# Mutations in a minibinder against a mannose-6-phosphate isomerase domain protein

The target was the mannose-6-phosphate isomerase type II C-terminal domain-containing protein from a Chloroflexota bacterium.

Target sequence: MAGSSDVTVESALTSTGPSALAEPYLERIAKPWGEELILTRGAHSVVKMLRIRPHCRLSLQYHRHKHESLMLLDGGALLSLGANTRRLRREPLVAGVRRDIRAGMLHRLSAGASGADILEVASRLPGDAEDIVRLADDYGRAPSAESRALSTD

Starting binder sequence: NIKEEIKKLEEILEMAKEQNEELVEAAAEDDDDDDFYSELMIEIGNILLPYFSEYLEKKIEEKKKELQ

This is the structural model for those sequences.
């Protein structure tokens, strides 16, 4: 039938081109809340821009191994951050102020009325398959069997 | 007010540069045996700042063109 689309990567670095976009990125990845633009892949890090549509939010999640740093570029977003669901603090991101998220910390980004563009740099560690664990997701991507705390029915 | 917006963006850019300088200085003074995380976070900051700066500089230029 219709083949699974490769999560197809547009090659923004092909210089032949009348690329429809003049944006300097390596990959664009569609997400239900917006998109991720991979800007650079280093030996130990990945640089992305997260583009979150107005009033959309990412899953409530943590990473088993990945460490991240975030900085707001445009728009407005709220960062929920904490060690567990009972101690989530919600703070607005402030442009120019870096926020660090260590592996294991629950976090969620929520965009306001203008949406949000957020620069993310994340560590890249070997063997990080299944690194993300989602506890709650507006788009049905959270596993229900293991993540009981926010599974409701 | 576009002029006020430009001034705020310029202040934000300067603050980000100062934050990065402070991180580098703190790392140079750190005599920690377990410094992998510290080195990682400094590397991340040195990567973040150029991207942030380029974005803000473009935005400042766009605002200046709106002013005249």
């Amino acid at each position: 039938m219709a083949g699974s689309s490769d999560v197809t990567v547009e090659s923004a670095l092909t210089s032949t081109g009348p690329s429809a976009l003049a944006e300097p990125y390596l990959e664009r990845i569609a997400k239900p809340w917006g998109e991720e633009l991979i800007l650079t892949r280093g030996a130990h890090s990945v640089v992305k821009m997260l583009r979150i549509r107005p009033h959309c939010r990412l899953s409530l999640q943590y990473h088993r191994h990945k460490h991240e740093s975030l900085m707001l570029l445009d728009g407005g977003a709220l960062l929920s951050l904490g060690a567990n669901t009972r101690r989530l603090r919600r703070e607005p991101l402030v442009a120019g102020v870096r926020r660090d998220i260590r592996a294991g910390m629950l976090h969620r980004l929520s965009a306001g009325a203008s949406g949000a563009d957020i620069l993310e740099v994340a560590s890249r560690l070997p063997g990080d398959a299944e690194d993300i664990v989602r506890l709650a997701d507006d788009y049905g991507r959270a596993p229900s069997a293991e993540s009981r705390a926010l599974s409701t029915d | 007010n576009i002029k006020e917006e430009i001034k705020k963006l310029e202040e934000i850019l300067e603050m980000a540069k100062e934050q990065n300088e402070e991180l580098v200085e703190a790392a140079a003074e750190d005599d920690d045996d377990d410094d992998f995380y510290s080195e990682l976070m400094i590397e991340i900051g040195n990567i973040l700042l150029p991207y942030f700066s380029e974005y803000l500089e473009k935005k400042i230029e766009e605002k200046k063109k709106e002013l005249q």

All structures and binding effects described here were predicted by a model, and experiments might show something different.

## Candidate 1: L48S

L48S likely disfavored complex formation, according to the prediction. Leu48, in the binder's second helix, had packed against target Met71, Arg98, Leu119 and Val121, whereas serine retained only Val121. A small polar side chain presumably left this largely hydrophobic patch underfilled. The starting design remained the running best.

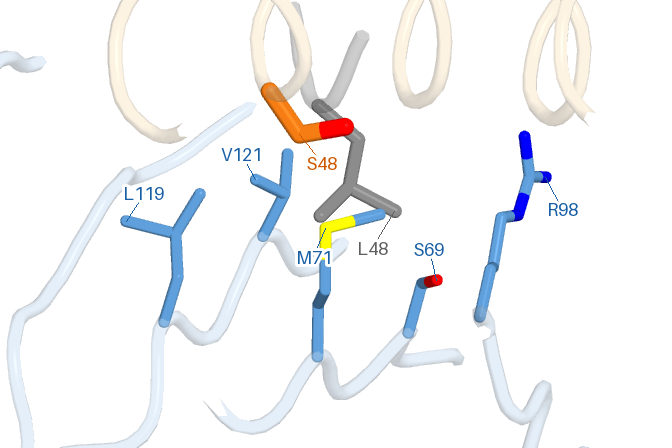
L48S near target Met71, Arg98, Leu119 and Val121, with the old side chain gray, the new one orange and target residues blue. Dashes in these pictures mark polar contacts in a single prediction; only those that persist from model to model count as bonds in the text.

## Candidate 2: M41E

The M41E variant showed essentially unchanged predicted binding and was not kept. This second-helix position preserved its backbone hydrogen bond to target Arg98. Glutamate formed a salt bridge with target Arg102 but brought a like charge near Asp100, against which methionine had packed, so the effects may have cancelled.

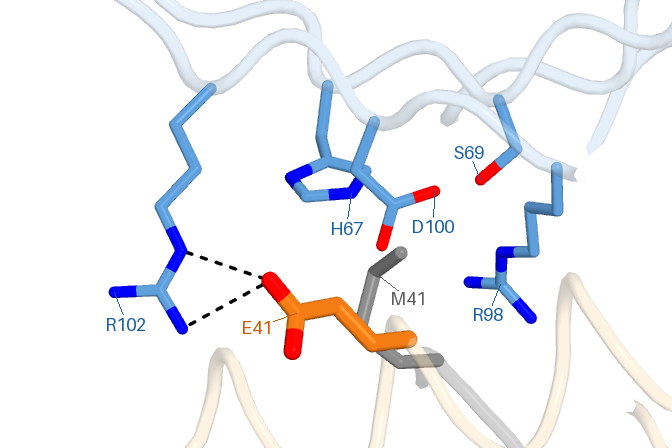
M41E beside target Arg98, Asp100 and Arg102.

## Candidate 3: A16N

Introduced into the running best, A16N produced a loss in predicted binding and was discarded. Ala16, in the binder's first helix, had rested against target Gly96; asparagine only grazed Met71. Contacts shifted elsewhere too, and binder Met41 lost its hydrogen bond to target Arg98. The larger, polar residue may have prevented a close approach.

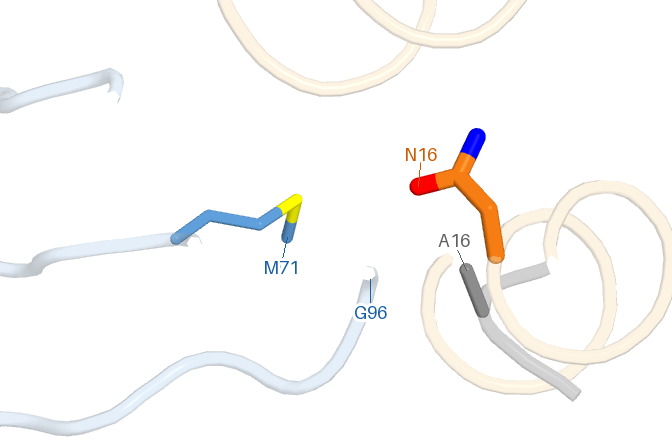
A16N beside target Met71 and Gly96.

## Candidate 4: L56M

For L56M, the computed verdict was a large gain. Leu56, in the binder's second helix, had made no stable target contact, and methionine only brushed target Leu73. So light a contact did not explain the size of the effect. The L56M design became the running best.

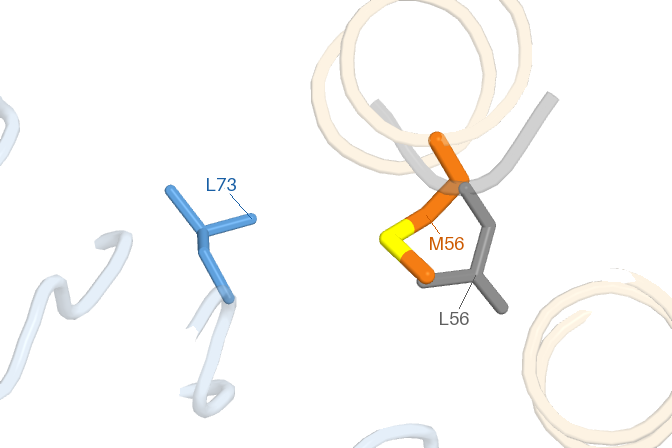
L56M beside target Leu73.

## Candidate 5: F52L

For the binder carrying F52L, predicted association was strongly disfavored relative to the running best. The second-helix Phe52 had spanned target Met71, Leu73 and Gly96, but leucine held only Met71, and binder Ala16 also lost Gly96. New contacts elsewhere did not compensate. Hydrophobicity without the ring's reach appeared insufficient, and phenylalanine stayed.

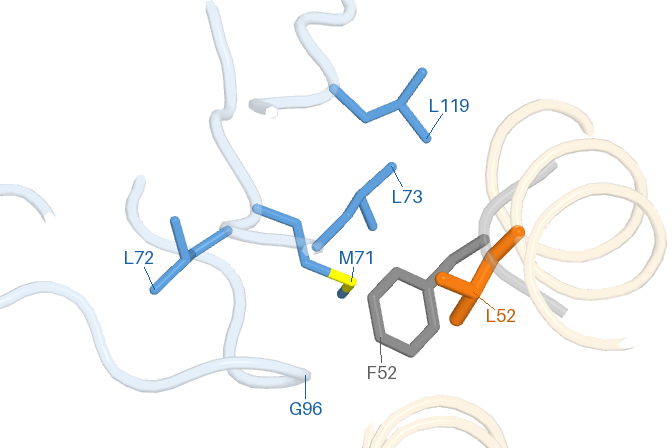
F52L beside target Met71, Leu73 and Gly96.

## Candidate 6: Q19Y

Q19Y was predicted to disfavor complex formation strongly and was dropped. In the running best, Gln19 of the first helix lay against target Val97 and Arg98 and hydrogen-bonded to the Arg98 backbone. Tyrosine made no lasting contact, suggesting that its rigid ring could not reproduce the geometry of the flexible amide.

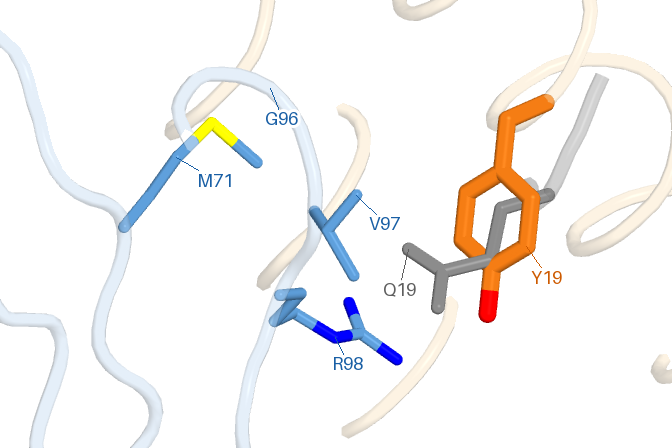
Q19Y near target Val97 and Arg98.

## Candidate 7: L40T

The L40T variant showed about the same modelled binding and was not adopted. Leu40, in the binder's second helix, had packed against target His67, while threonine merely skimmed His67 and Ser123. Binder Ile44 gained target Ser123, and binder Tyr55 lost target Met49. Close packing at position 40 seemed dispensable.

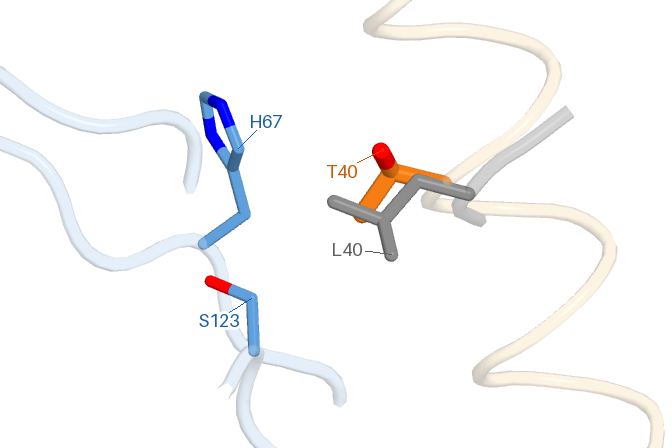
L40T beside target His67 and Ser123.

## Candidate 8: L40I

Placed in the running best, L40I produced no net change in predicted binding. Isoleucine, similar to leucine in size and hydrophobicity, maintained the contact with target His67. Binder Ile44 additionally reached target Ala122 and Ser123 without evident benefit, and leucine was retained.

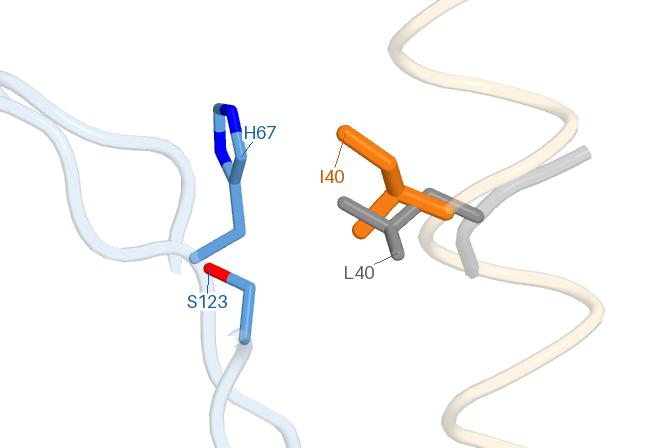
L40I beside target His67 and Ser123.

## Candidate 9: F52S

The computed verdict on F52S was a large loss, and it was rejected. The ring's packing against target Met71, Leu73 and Gly96 gave way to glancing contacts with Met71, Leu73 and Leu119. Together with F52L, this suggested that these nonpolar strand residues needed a broad side chain to cover them.

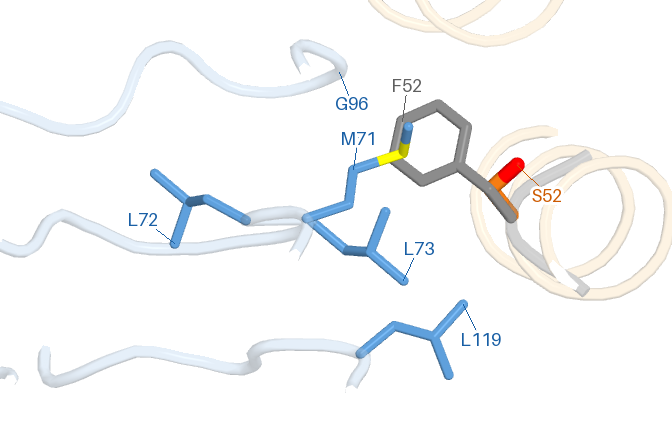
F52S near target Met71, Leu73, Gly96 and Leu119.

## Candidate 10: Q19V

For the binder carrying Q19V, modelled association was disfavored, and the running best stood. Valine, shorter and incapable of side-chain hydrogen bonding, lost glutamine's contacts with target Val97 and Arg98. That loss apparently outweighed new packing by the binder's second helix against target His67 and Ser69.

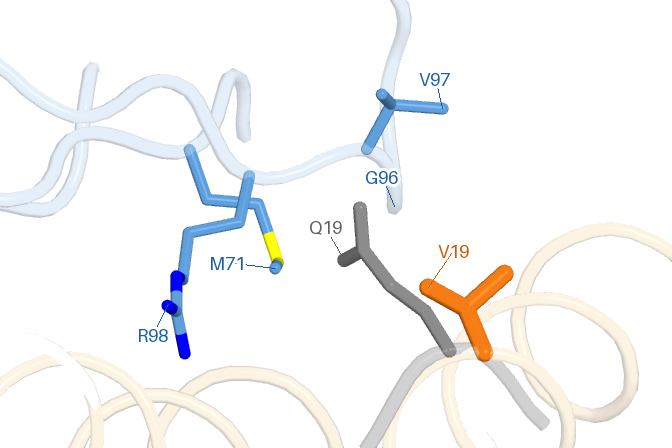
Q19V near target Val97 and Arg98.

## Candidate 11: M15L

M15L likely left complex formation unaffected, by the model's estimate. The first-helix Met15 had lightly touched target Ala95, Gly96 and Val97, and leucine packed more firmly on the latter two. The second helix also gained contacts with target Leu73 and Leu21. The extra packing brought no clear advantage, and the mutation was not carried forward.

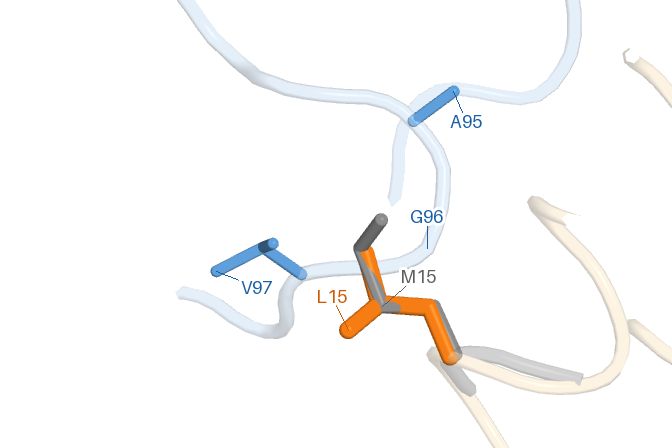
M15L beside target Ala95, Gly96 and Val97.

## Candidate 12: I42Q

The I42Q variant showed reduced predicted binding and was set aside. Ile42, in the binder's second helix, had only grazed target Arg98; glutamine made no persistent contact, and binder Ala16 lost target Met71. These small changes explained little, although isoleucine might have supported the binder's own fold.

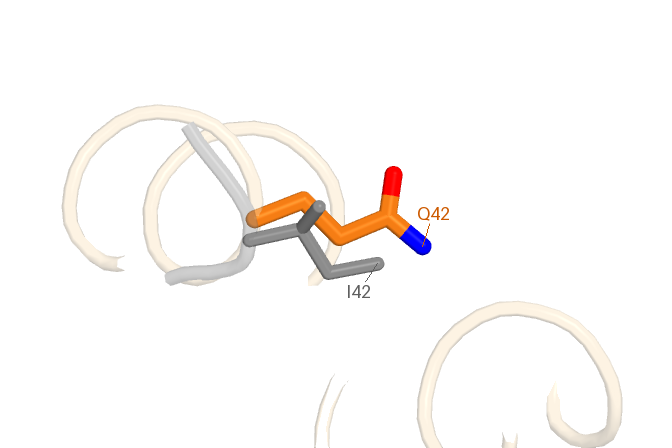
I42Q, with no target residue close enough to be drawn.

## Candidate 13: L23F

Introduced into the running best, L23F produced a gain in predicted binding. The first-helix Leu23 had scarcely reached target Arg98, whereas phenylalanine packed against it, plausibly because aromatic rings pair well with arginine's flat, charged group. Asp34, in the binder's loop, also gained a salt bridge with target Arg102. L23F joined L56M in the running best.

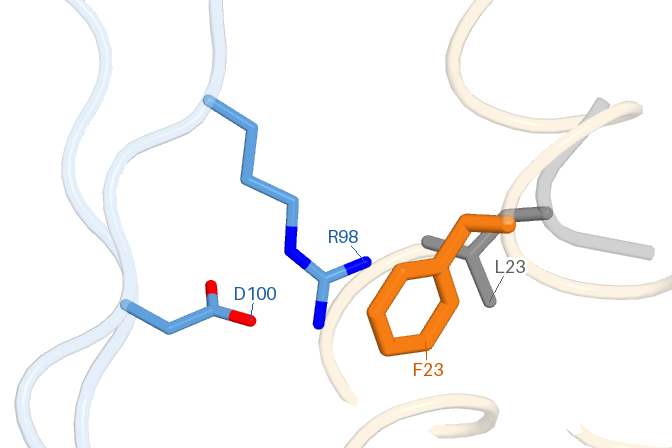
L23F near target Arg98 and Asp100.

## Candidate 14: L40F

For L40F, the predicted verdict was a large loss, so leucine stayed. Both side chains packed against target His67 and Ser123. However, binder Asp34 lost its salt bridge with target Arg102, and binder Glu54 approached the like-charged target Glu23. Since threonine and isoleucine had been tolerated, the ring's bulk may have shifted the binder unfavorably.

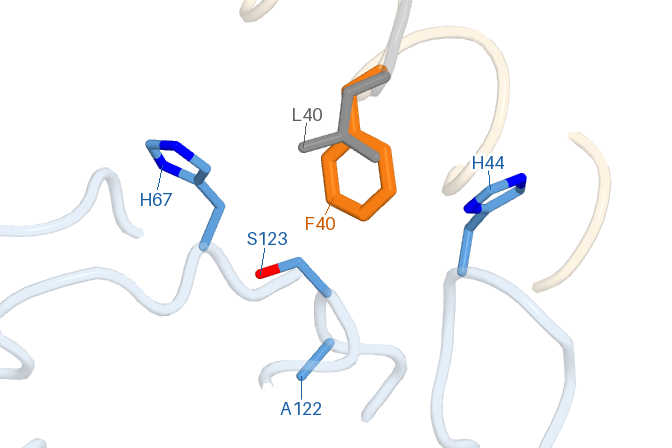
L40F near target His44, His67, Ala122 and Ser123.

## Candidate 15: I44L

For the binder carrying I44L, computed association was on par with the running best, which was retained. Leucine at this second-helix position kept isoleucine's contact with target Val121 and added Ala122, while binder Leu48 lost target Arg98. Either aliphatic shape seemed to suit this strand.

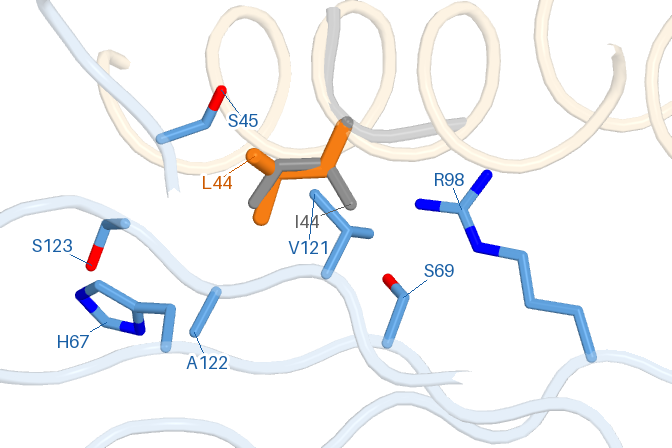
I44L near target Arg98, Val121 and Ala122.

## Candidate 16: Q19F

Q19F was predicted to weigh heavily against complex formation and was rejected. Phenylalanine still met target Val97 but lost both the packing and the backbone hydrogen bond with Arg98, a residue that binder Leu48 also ceased to contact. Every replacement of Gln19 had removed that hydrogen bond, pointing to the amide's importance.

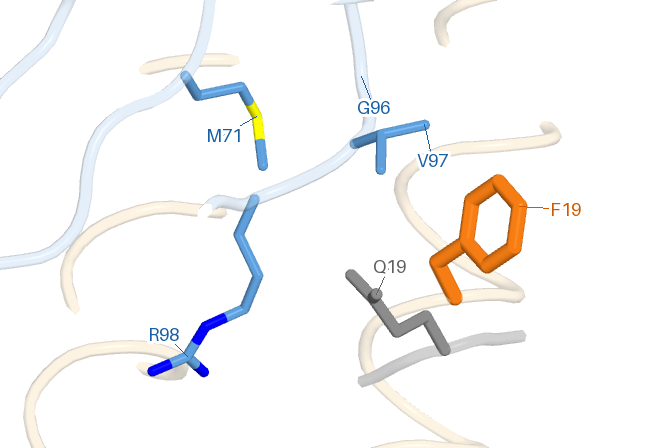
Q19F near target Val97 and Arg98.

## Candidate 17: A28K

The A28K variant showed essentially unchanged predicted binding and was not kept. Neither alanine nor lysine at this first-helix position contacted the target consistently, so the added charge presumably had no partner there.

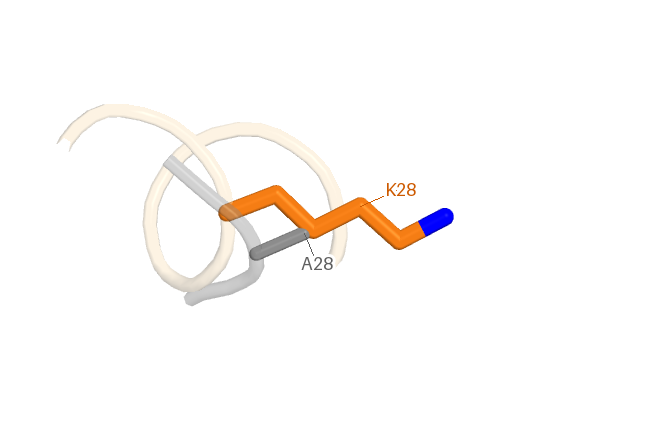
A28K, with no target residue near enough to be shown.

## The final design

The best design overall carried L56M and L23F. It was predicted to bind far better than the starting design, with a confidently modelled interface.

Final binder sequence: NIKEEIKKLEEILEMAKEQNEEFVEAAAEDDDDDDFYSELMIEIGNILLPYFSEYMEKKIEEKKKELQ

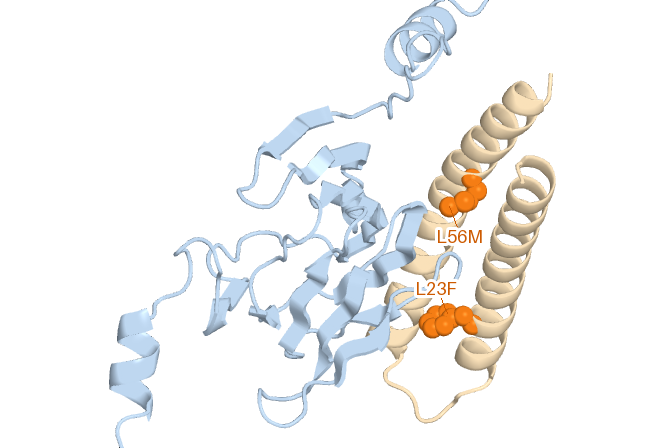
The final complex, with the target pale blue, the binder pale orange and the mutated side chains Phe23 and Met56 as orange spheres.

## What this target wants from a binder

The predictions favored a hydrophobic helix face over the target's strands, with binder Leu48 and the aromatic Phe52 covering target Met71, Leu73, Leu119 and Val121. Binder Ile44 extended this face and tolerated leucine. Binder Tyr37, Ile47, Tyr51, Tyr55 and Lys59 also made contacts but were never varied. Methionine was strongly preferred to leucine at binder position 56, for unclear reasons.

Along the target loop from Gly96 to Arg98, the predictions favored a small residue at binder position 16, a hydrogen-bonding glutamine at 19 and an aromatic ring at 23.

They argued against shrinking binder Leu48 or Phe52, exchanging Gln19 for aromatic or aliphatic residues, placing polar amides at 16 or 42, and putting a bulky ring at 40. The substitutions tried at binder positions 15, 28 and 41 were neutral, and additional contacts alone did not reliably improve predicted binding.